# Point mutations in a minibinder against a bacterial HAD-IB family hydrolase

Target, a bacterial HAD-IB family hydrolase (possibly a single domain): MVAAFFDVDGTLTRTNVLMPLAWYQRAHLPPWRYYLWLTGLLLHVPIYWLVDRIDRSLFVRLFYRRYAGLPAEPVRRWHHHHFLTILLPLIRKEALACVRTHQAQGHRIVLVTGNLDFAIAPLAEWLGADLLAASLEERDGLFTGRLMSSPMVGKAKAEAVLRYAQQHDIDLNRSYAYGDSVSDAFLLALVGHPVAVNPDRSLQRLAHRNGWQIVSWR

Starting minibinder, 91 residues: MSKSEFEEAFKRAAKDPKVKEKLRKIGLSEEDKDNPESTPIILQHMEQIALKQFGGDEELAREFISKAEDKIKELGNKGVYYFIAFYLALL

This is the structural model for those sequences.
Amino acid sequence: MVAAFFDVDGTLTRTNVLMPLAWYQRAHLPPWRYYLWLTGLLLHVPIYWLVDRIDRSLFVRLFYRRYAGLPAEPVRRWHHHHFLTILLPLIRKEALACVRTHQAQGHRIVLVTGNLDFAIAPLAEWLGADLLAASLEERDGLFTGRLMSSPMVGKAKAEAVLRYAQQHDIDLNRSYAYGDSVSDAFLLALVGHPVAVNPDRSLQRLAHRNGWQIVSWR
Amino acid sequence: MSKSEFEEAFKRAAKDPKVKEKLRKIGLSEEDKDNPESTPIILQHMEQIALKQFGGDEELAREFISKAEDKIKELGNKGVYYFIAFYLALL
Repeated sequence: MVAAFFDVDGTLTRTNVLMPLAWYQRAHLPPWRYYLWLTGLLLHVPIYWLVDRIDRSLFVRLFYRRYAGLPAEPVRRWHHHHFLTILLPLIRKEALACVRTHQAQGHRIVLVTGNLDFAIAPLAEWLGADLLAASLEERDGLFTGRLMSSPMVGKAKAEAVLRYAQQHDIDLNRSYAYGDSVSDAFLLALVGHPVAVNPDRSLQRLAHRNGWQIVSWR
Repeated sequence: MSKSEFEEAFKRAAKDPKVKEKLRKIGLSEEDKDNPESTPIILQHMEQIALKQFGGDEELAREFISKAEDKIKELGNKGVYYFIAFYLALL
């Protein structure tokens, strides 16, 4: 069985992991409180950038702490009903064409993302894809801000793909993987057909060194 | 802001006389960015910043400092020194 593994944020879509929370808050706060909250978030971007440069896993764990205390079912329900309409216009046209080409060849489509399961599941369903994503811990109907497992980034992302491939009899040597960040390098190294999509500088160097395909998707 | 824009902002902050004075008040000077013996003091300040930014989460702060120390062993003090300068510029 051949699969095509797609990173979501930055690869399949023009999005980042901050957007599901930002759009939820936009929908649920009065405008003045939303802009105050948003300003506070934007002031943290330089520090989030530094933490991400040191360790993507730490950045993701730090950011998801912002979910602590939010009501789990209302947040999940809102994303299920509304967030896909926000995501659809942000899908890269070339990425969608690539997914459809793989599907026409009978390949299994798998989304692999450090983003949250409830935010991306409607997109996975819409594409006809399986989803490997992050899950937030819940206690007494509230998110705790902690992940249920290691963040789905870097090495952990590659390990999840290995388990998925073993469970579904996927031939990784014949399979494809698509990512935009050096954090995806472990995943890209697992497959016979790695593709760097709009790669960051570090991934671009690694792709040149290893002879990996590089593409530019809009 | 692009990644290169952040790096330039960090370096620009370190040249600001007001930021240099704030650095001096916490015991840091420009020579510390090039002195390996200054690594413990640089990491001590980085830990204080991490504790504030991580909401007092000592486990995450400790993990961050461990990984920052690994970066210092590889690349030297400059990057972390410049970040401290930028952080002080925001205060």

The site was a largely helical stretch of the target with a hydrophobic face (V45, P46, I47, W49, L50, V51, I54, L58, L62), bordered by the charged R53, D55, R61 and R65. The binder met it with helices 1, 4, 5 and 6. All structures and binding changes described here were computational predictions, not experimental observations. Each candidate was compared with the baseline, the best design up to that point, which changed only where stated.

## M46Y

Modeling suggested that, upon M46Y, the binder lost much of its affinity. Binder M46, in helix 4, had only grazed target L50, and the tyrosine candidate could not be placed reliably on the target. A rigid ring may not have fitted where the flexible methionine did.

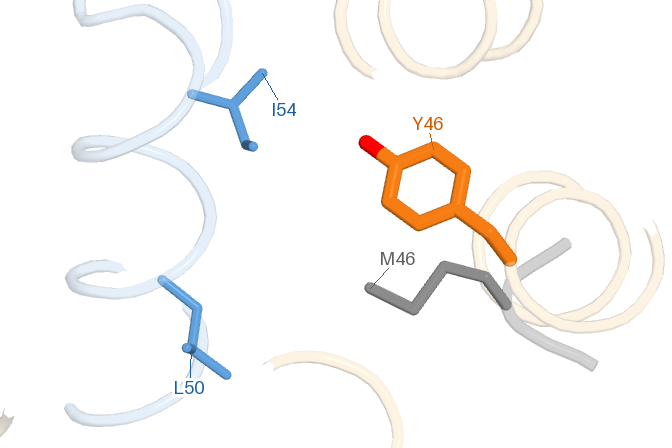
Binder M46Y with target L50 and I54, showing the old side chain in gray, the new one in orange and target residues in blue. Dashes in these pictures mark polar contacts in a single prediction; the text follows the consensus of the predictions, so the two can differ.

## E69K+Y81F

For E69K+Y81F, the predicted verdict was a loss. Neither binder position (helices 5 and 6) held a lasting target contact before or after. Elsewhere, hydrophobic contacts were reshuffled and binder D57 lost its salt bridge to target R65. The effect was presumably indirect and could not be assigned to either mutation.

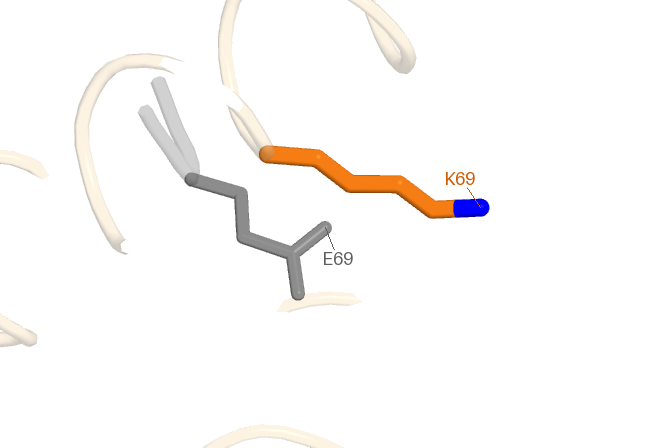
Binder E69K, with no target residue near enough to draw.

## L75N

The predicted effect of L75N on binding, judged against the baseline, was neutral. Neither side chain at this helix 5 position engaged the target consistently. Binder F10, F83 and F86 shifted contacts just as in the previous candidate, so that reshuffling alone seemed to carry little cost.

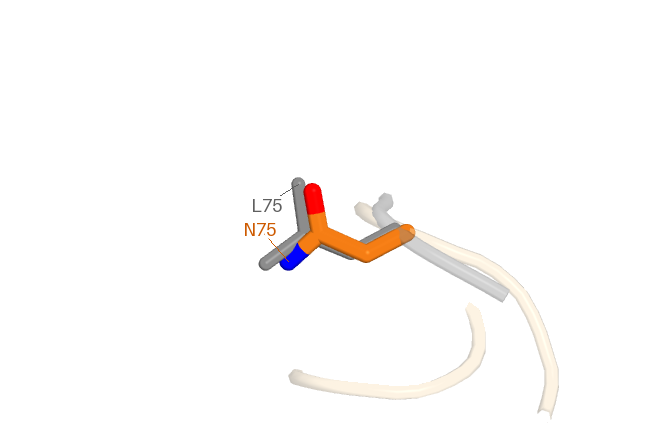
Binder L75N, with the old binder overlaid on the new pose and no target residue near enough to draw.

## K67F

With K67F, the model indicated a large drop in affinity. Binder K67, in helix 5, had lain against target D55 and L58 and formed a salt bridge with D55. The candidate had no dependable pose, plausibly because phenylalanine offered the aspartate no compensating charge.

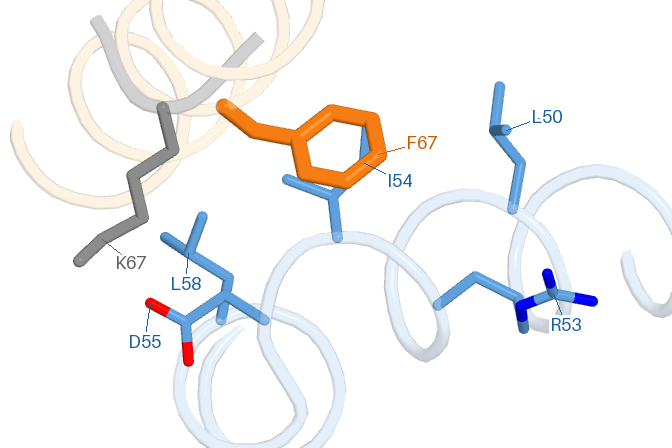
Binder K67F, overlaid on the earlier design's pose, with target L50, R53, I54, D55 and L58.

## F6S

F6S was scored as a loss in predicted binding. Binder F6, in helix 1, had covered target V45, P46 and W49, whereas serine reached only W49. The pose moved, and the salt bridge from binder E7 to target R53 disappeared. A small polar residue probably left too little surface against this hydrophobic patch.

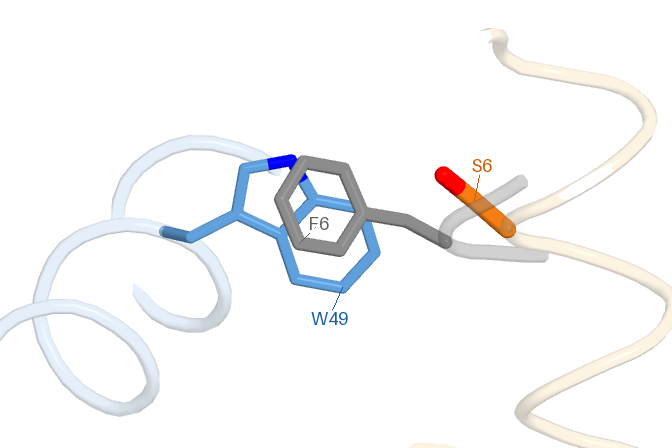
Binder F6S with target W49, the old binder overlaid on the new pose.

## F86H

Relative to the baseline, F86H reduced predicted binding. Binder F86, in helix 6, had rested on target P46. Histidine kept that contact and added target I47, while binder L90 reached target L43. The added contacts did not explain the loss, although a polar ring may have been a poorer partner for these nonpolar residues.

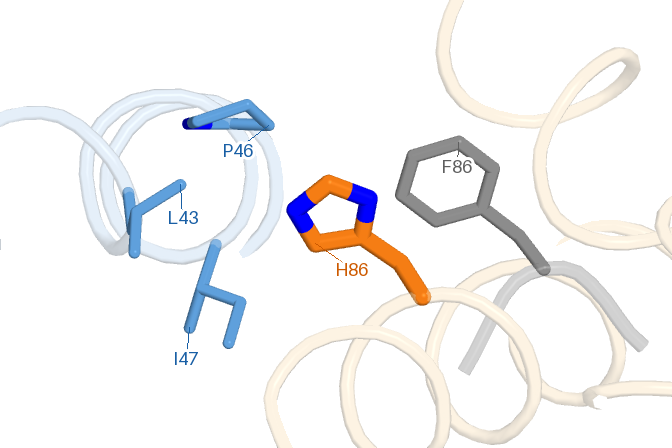
Binder F86H with target L43, P46 and I47.

## K67H

Modeling suggested that K67H cost the binder much of its affinity. As with phenylalanine, no trustworthy pose emerged. Histidine is shorter than lysine and mostly uncharged at neutral pH, so both results pointed to a need for a long, positive side chain facing target D55.

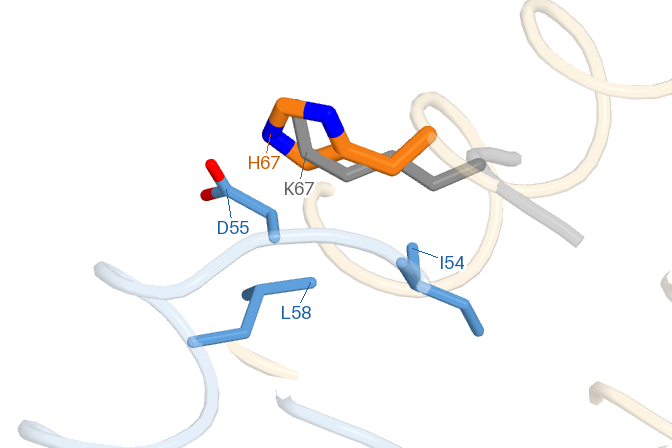
Binder K67H with target I54, D55 and L58.

## F6Y+Q53K

The computed verdict on F6Y+Q53K was neutral. In a shifted pose, binder Y6 lay against target R53 instead of V45, P46 and W49. In binder helix 4, Q53 had rested on target I47, whereas K53 only brushed H44 and I47. Taken with F6S, this hinted that aromatic bulk at position 6 mattered more than its exact partners, though the paired mutations could have offset each other.

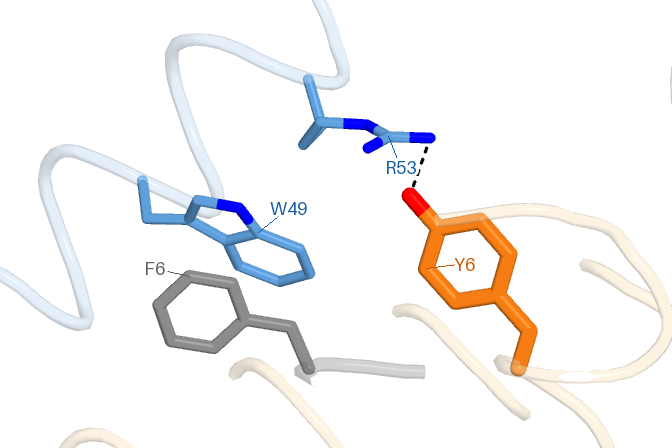
Binder F6Y with target W49 and R53, the old binder overlaid on the new pose.

## K71H

The modeled effect of K71H was a reduction in binding. Binder K71, in helix 5, had leaned on target I54, but histidine made no persistent contact. The pose shifted, and binder F64 and F83 lost target V51 and I47, respectively. The shorter side chain probably lacked the reach this position needed.

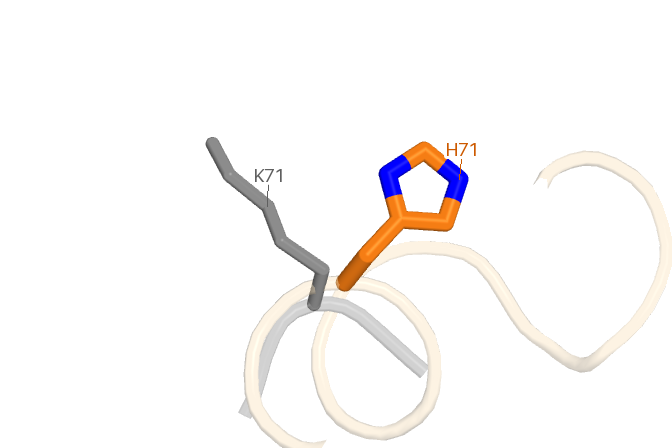
Binder K71H, with the old binder overlaid on the new pose and no target residue near enough to draw.

## E7F

Upon E7F, the binder was predicted to retain its affinity. Binder E7, in helix 1, had touched target W49 and paired with R53, and phenylalanine maintained neither interaction. Binder F54 meanwhile gained a backbone hydrogen bond to target R65. The salt bridge to R53 therefore appeared dispensable, or at least readily compensated.

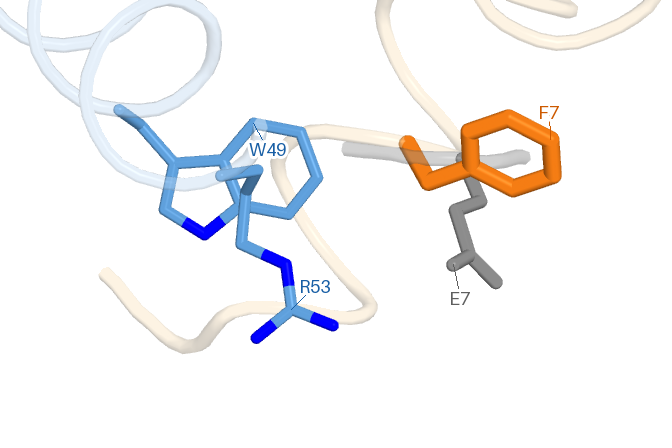
Binder E7F with target W49 and R53.

## K71R+G79L

K71R+G79L was scored as a large gain in predicted binding and became the baseline. Binder R71 kept lysine's contact with target I54 and added a hydrogen bond to the backbone of target R53. In binder helix 6, G79 had made no stable contact, whereas leucine nestled against target W49, L50 and R53. Binder A68 also came to touch target I54.

Leucine plausibly filled an empty hydrophobic space and favored the helix more than glycine, while arginine offered additional hydrogen-bond donors. This candidate alone could not separate their contributions.

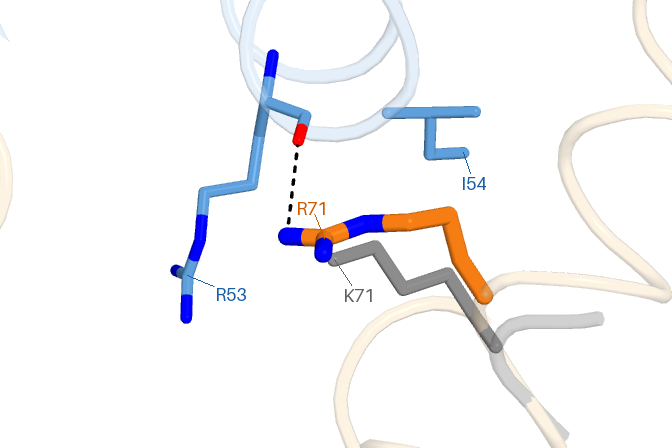
Binder K71R with target R53 and I54.

## F54H+E63K

Against the new baseline, F54H+E63K caused a large reduction in predicted binding, and the pose became uncertain. Binder F54, in helix 4, had contacted target V51 and L62 and made a backbone hydrogen bond to R65. Binder E63, in helix 5, had touched target L58 and paired with R61. Either a polar ring on the hydrophobic face or a positive charge beside the arginine could have been responsible.

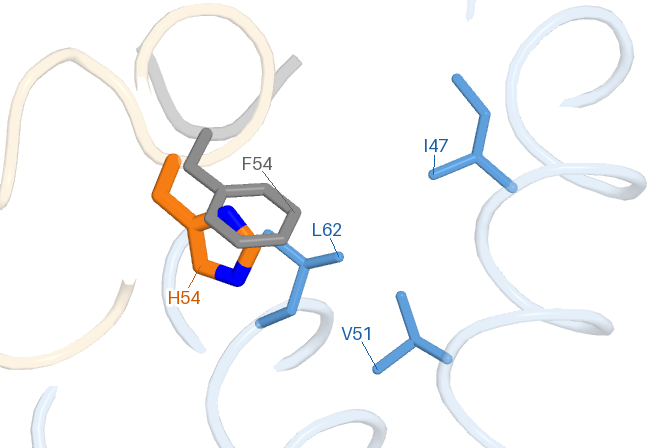
Binder F54H with target I47, V51 and L62.

## K3Y

Modeling suggested that, upon K3Y, the binder gained affinity, and the mutation was carried forward. In the baseline, binder K3 of helix 1 had touched target W49 and formed a salt bridge with target D200. Tyrosine gave up that pairing but lay against both W49 and R53. An aromatic ring suits tryptophan and arginine neighbors, and this packing apparently outweighed the lost charge pair.

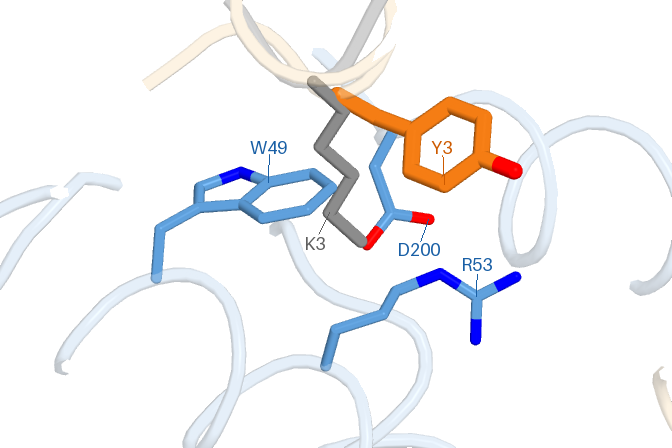
Binder K3Y with target W49, R53 and D200.

## A68L

For A68L, the predicted verdict was a gain, and this candidate became the baseline. Both side chains at this helix 5 position contacted target I54, but the larger leucine probably buried more of it. Binder F54 also picked up a contact with target I47.

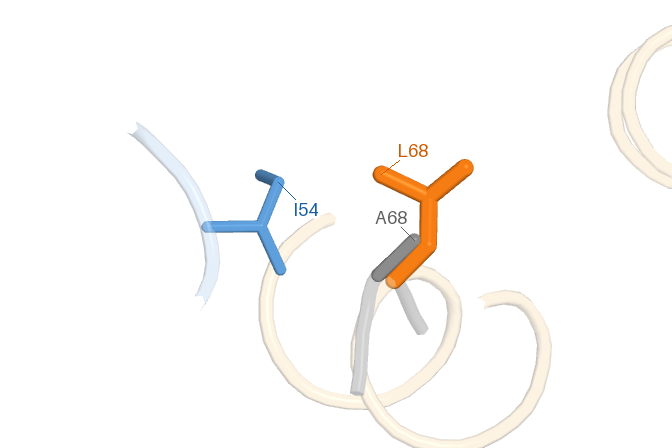
Binder A68L with target I54.

## S4A+R71K

Judged against that baseline, the computed effect of S4A+R71K was neutral. Binder S4, in helix 1, had been marginally in contact with target R201, and alanine lost this. Binder K71 still touched target I54 but lacked arginine's hydrogen bonds to the backbone of R53 and I54. Those bonds thus seemed nonessential, suggesting that G79L had supplied much of the earlier gain, although S4A complicated the comparison.

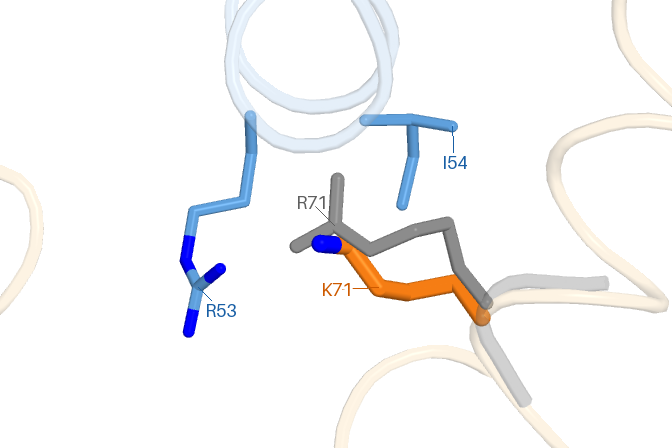
Binder R71K with target R53 and I54.

## L75I

The model indicated that the binder kept its affinity upon L75I. Neither isomer formed a sustained target contact. Together with L75N, this suggested that binder position 75 was tolerant because it lay outside the working interface.

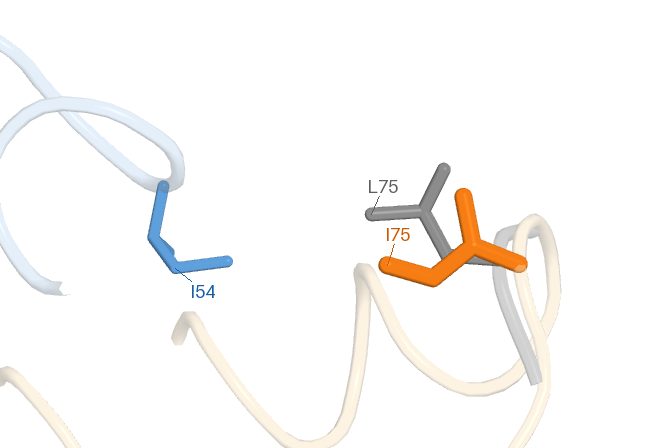
Binder L75I with target I54.

## D57Q

D57Q was scored as neutral for predicted binding. Binder D57, in a loop, had formed a salt bridge with target R65. Glutamine instead hydrogen-bonded to that arginine and lay against it, so an uncharged polar partner appeared to serve about as well.

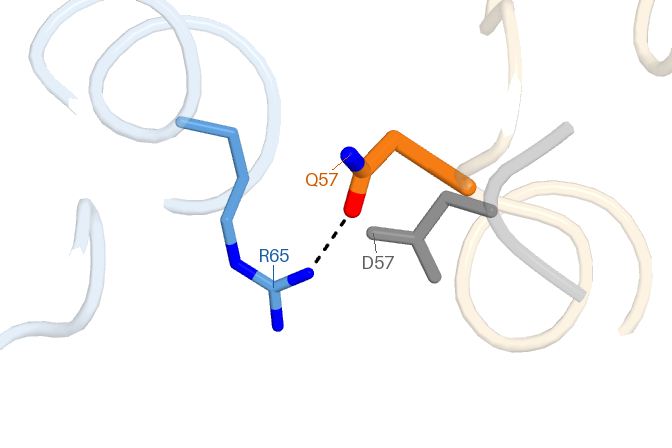
Binder D57Q with target R65.

## L60K

The predicted effect of L60K, relative to the baseline, was a reduction in binding. Binder L60, in helix 5, had rested on target L62 and R65. Lysine contacted target L58 instead and brought its charge near R61, while binder E63 lay close to target D55. Lost hydrophobic packing and like-charge repulsion probably both contributed.

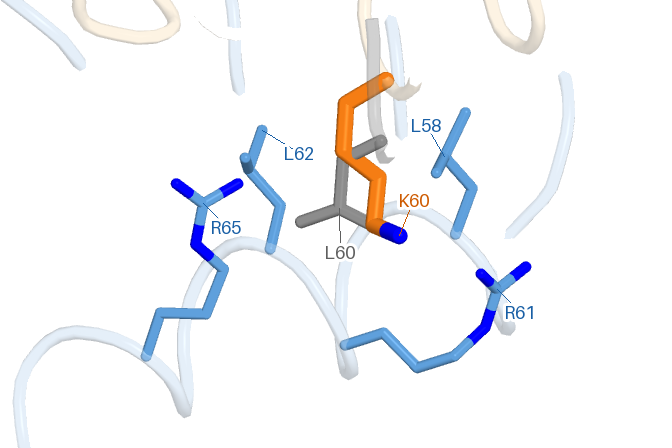
Binder L60K with target L58, R61, L62 and R65.

## Final design

The best design carried K3Y+A68L+K71R+G79L. It was predicted to bind far better than the starting design, and its interface was modeled with confidence.

Final sequence: MSYSEFEEAFKRAAKDPKVKEKLRKIGLSEEDKDNPESTPIILQHMEQIALKQFGGDEELAREFISKLEDRIKELGNKLVYYFIAFYLALL

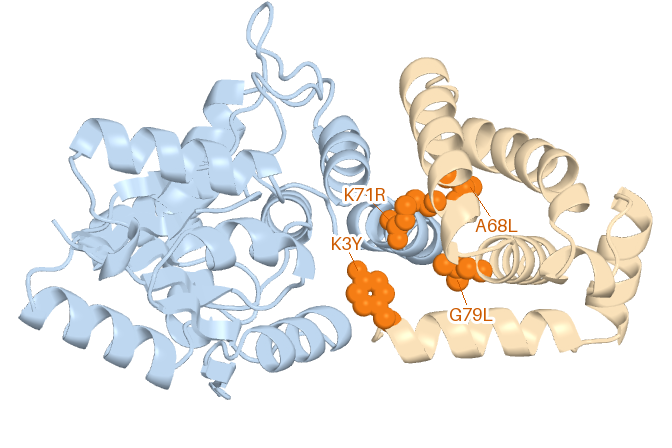
The final complex, with the target in pale blue, the binder in pale orange and side chains that differ from the start as orange spheres.

## What the predictions favored

The predictions favored fuller nonpolar coverage of the target's helical face. Binder L79 covered target W49, L50 and R53, and binder L68 covered I54. Aromatic residues were preferred at binder positions 3 and 6, around target W49, and phenylalanine was preferred to histidine at 86, over target P46. Binder F54 and L60 extended the hydrophobic surface to target L62. Binder F10, F64 and F83 also lined this face but were never mutated.

Among the charged positions, the models favored lysine at binder 67, facing target D55, and a long side chain, lysine or arginine, at 71, beside target I54. Binder E63 paired with target R61 but was not tested alone. Binder positions 7, 57 and 75 tolerated the substitutions tried.

The predictions argued against small or polar replacements for the interface phenylalanines, rings at binder positions 67 and 71, tyrosine at 46, and added positive charge near target R61.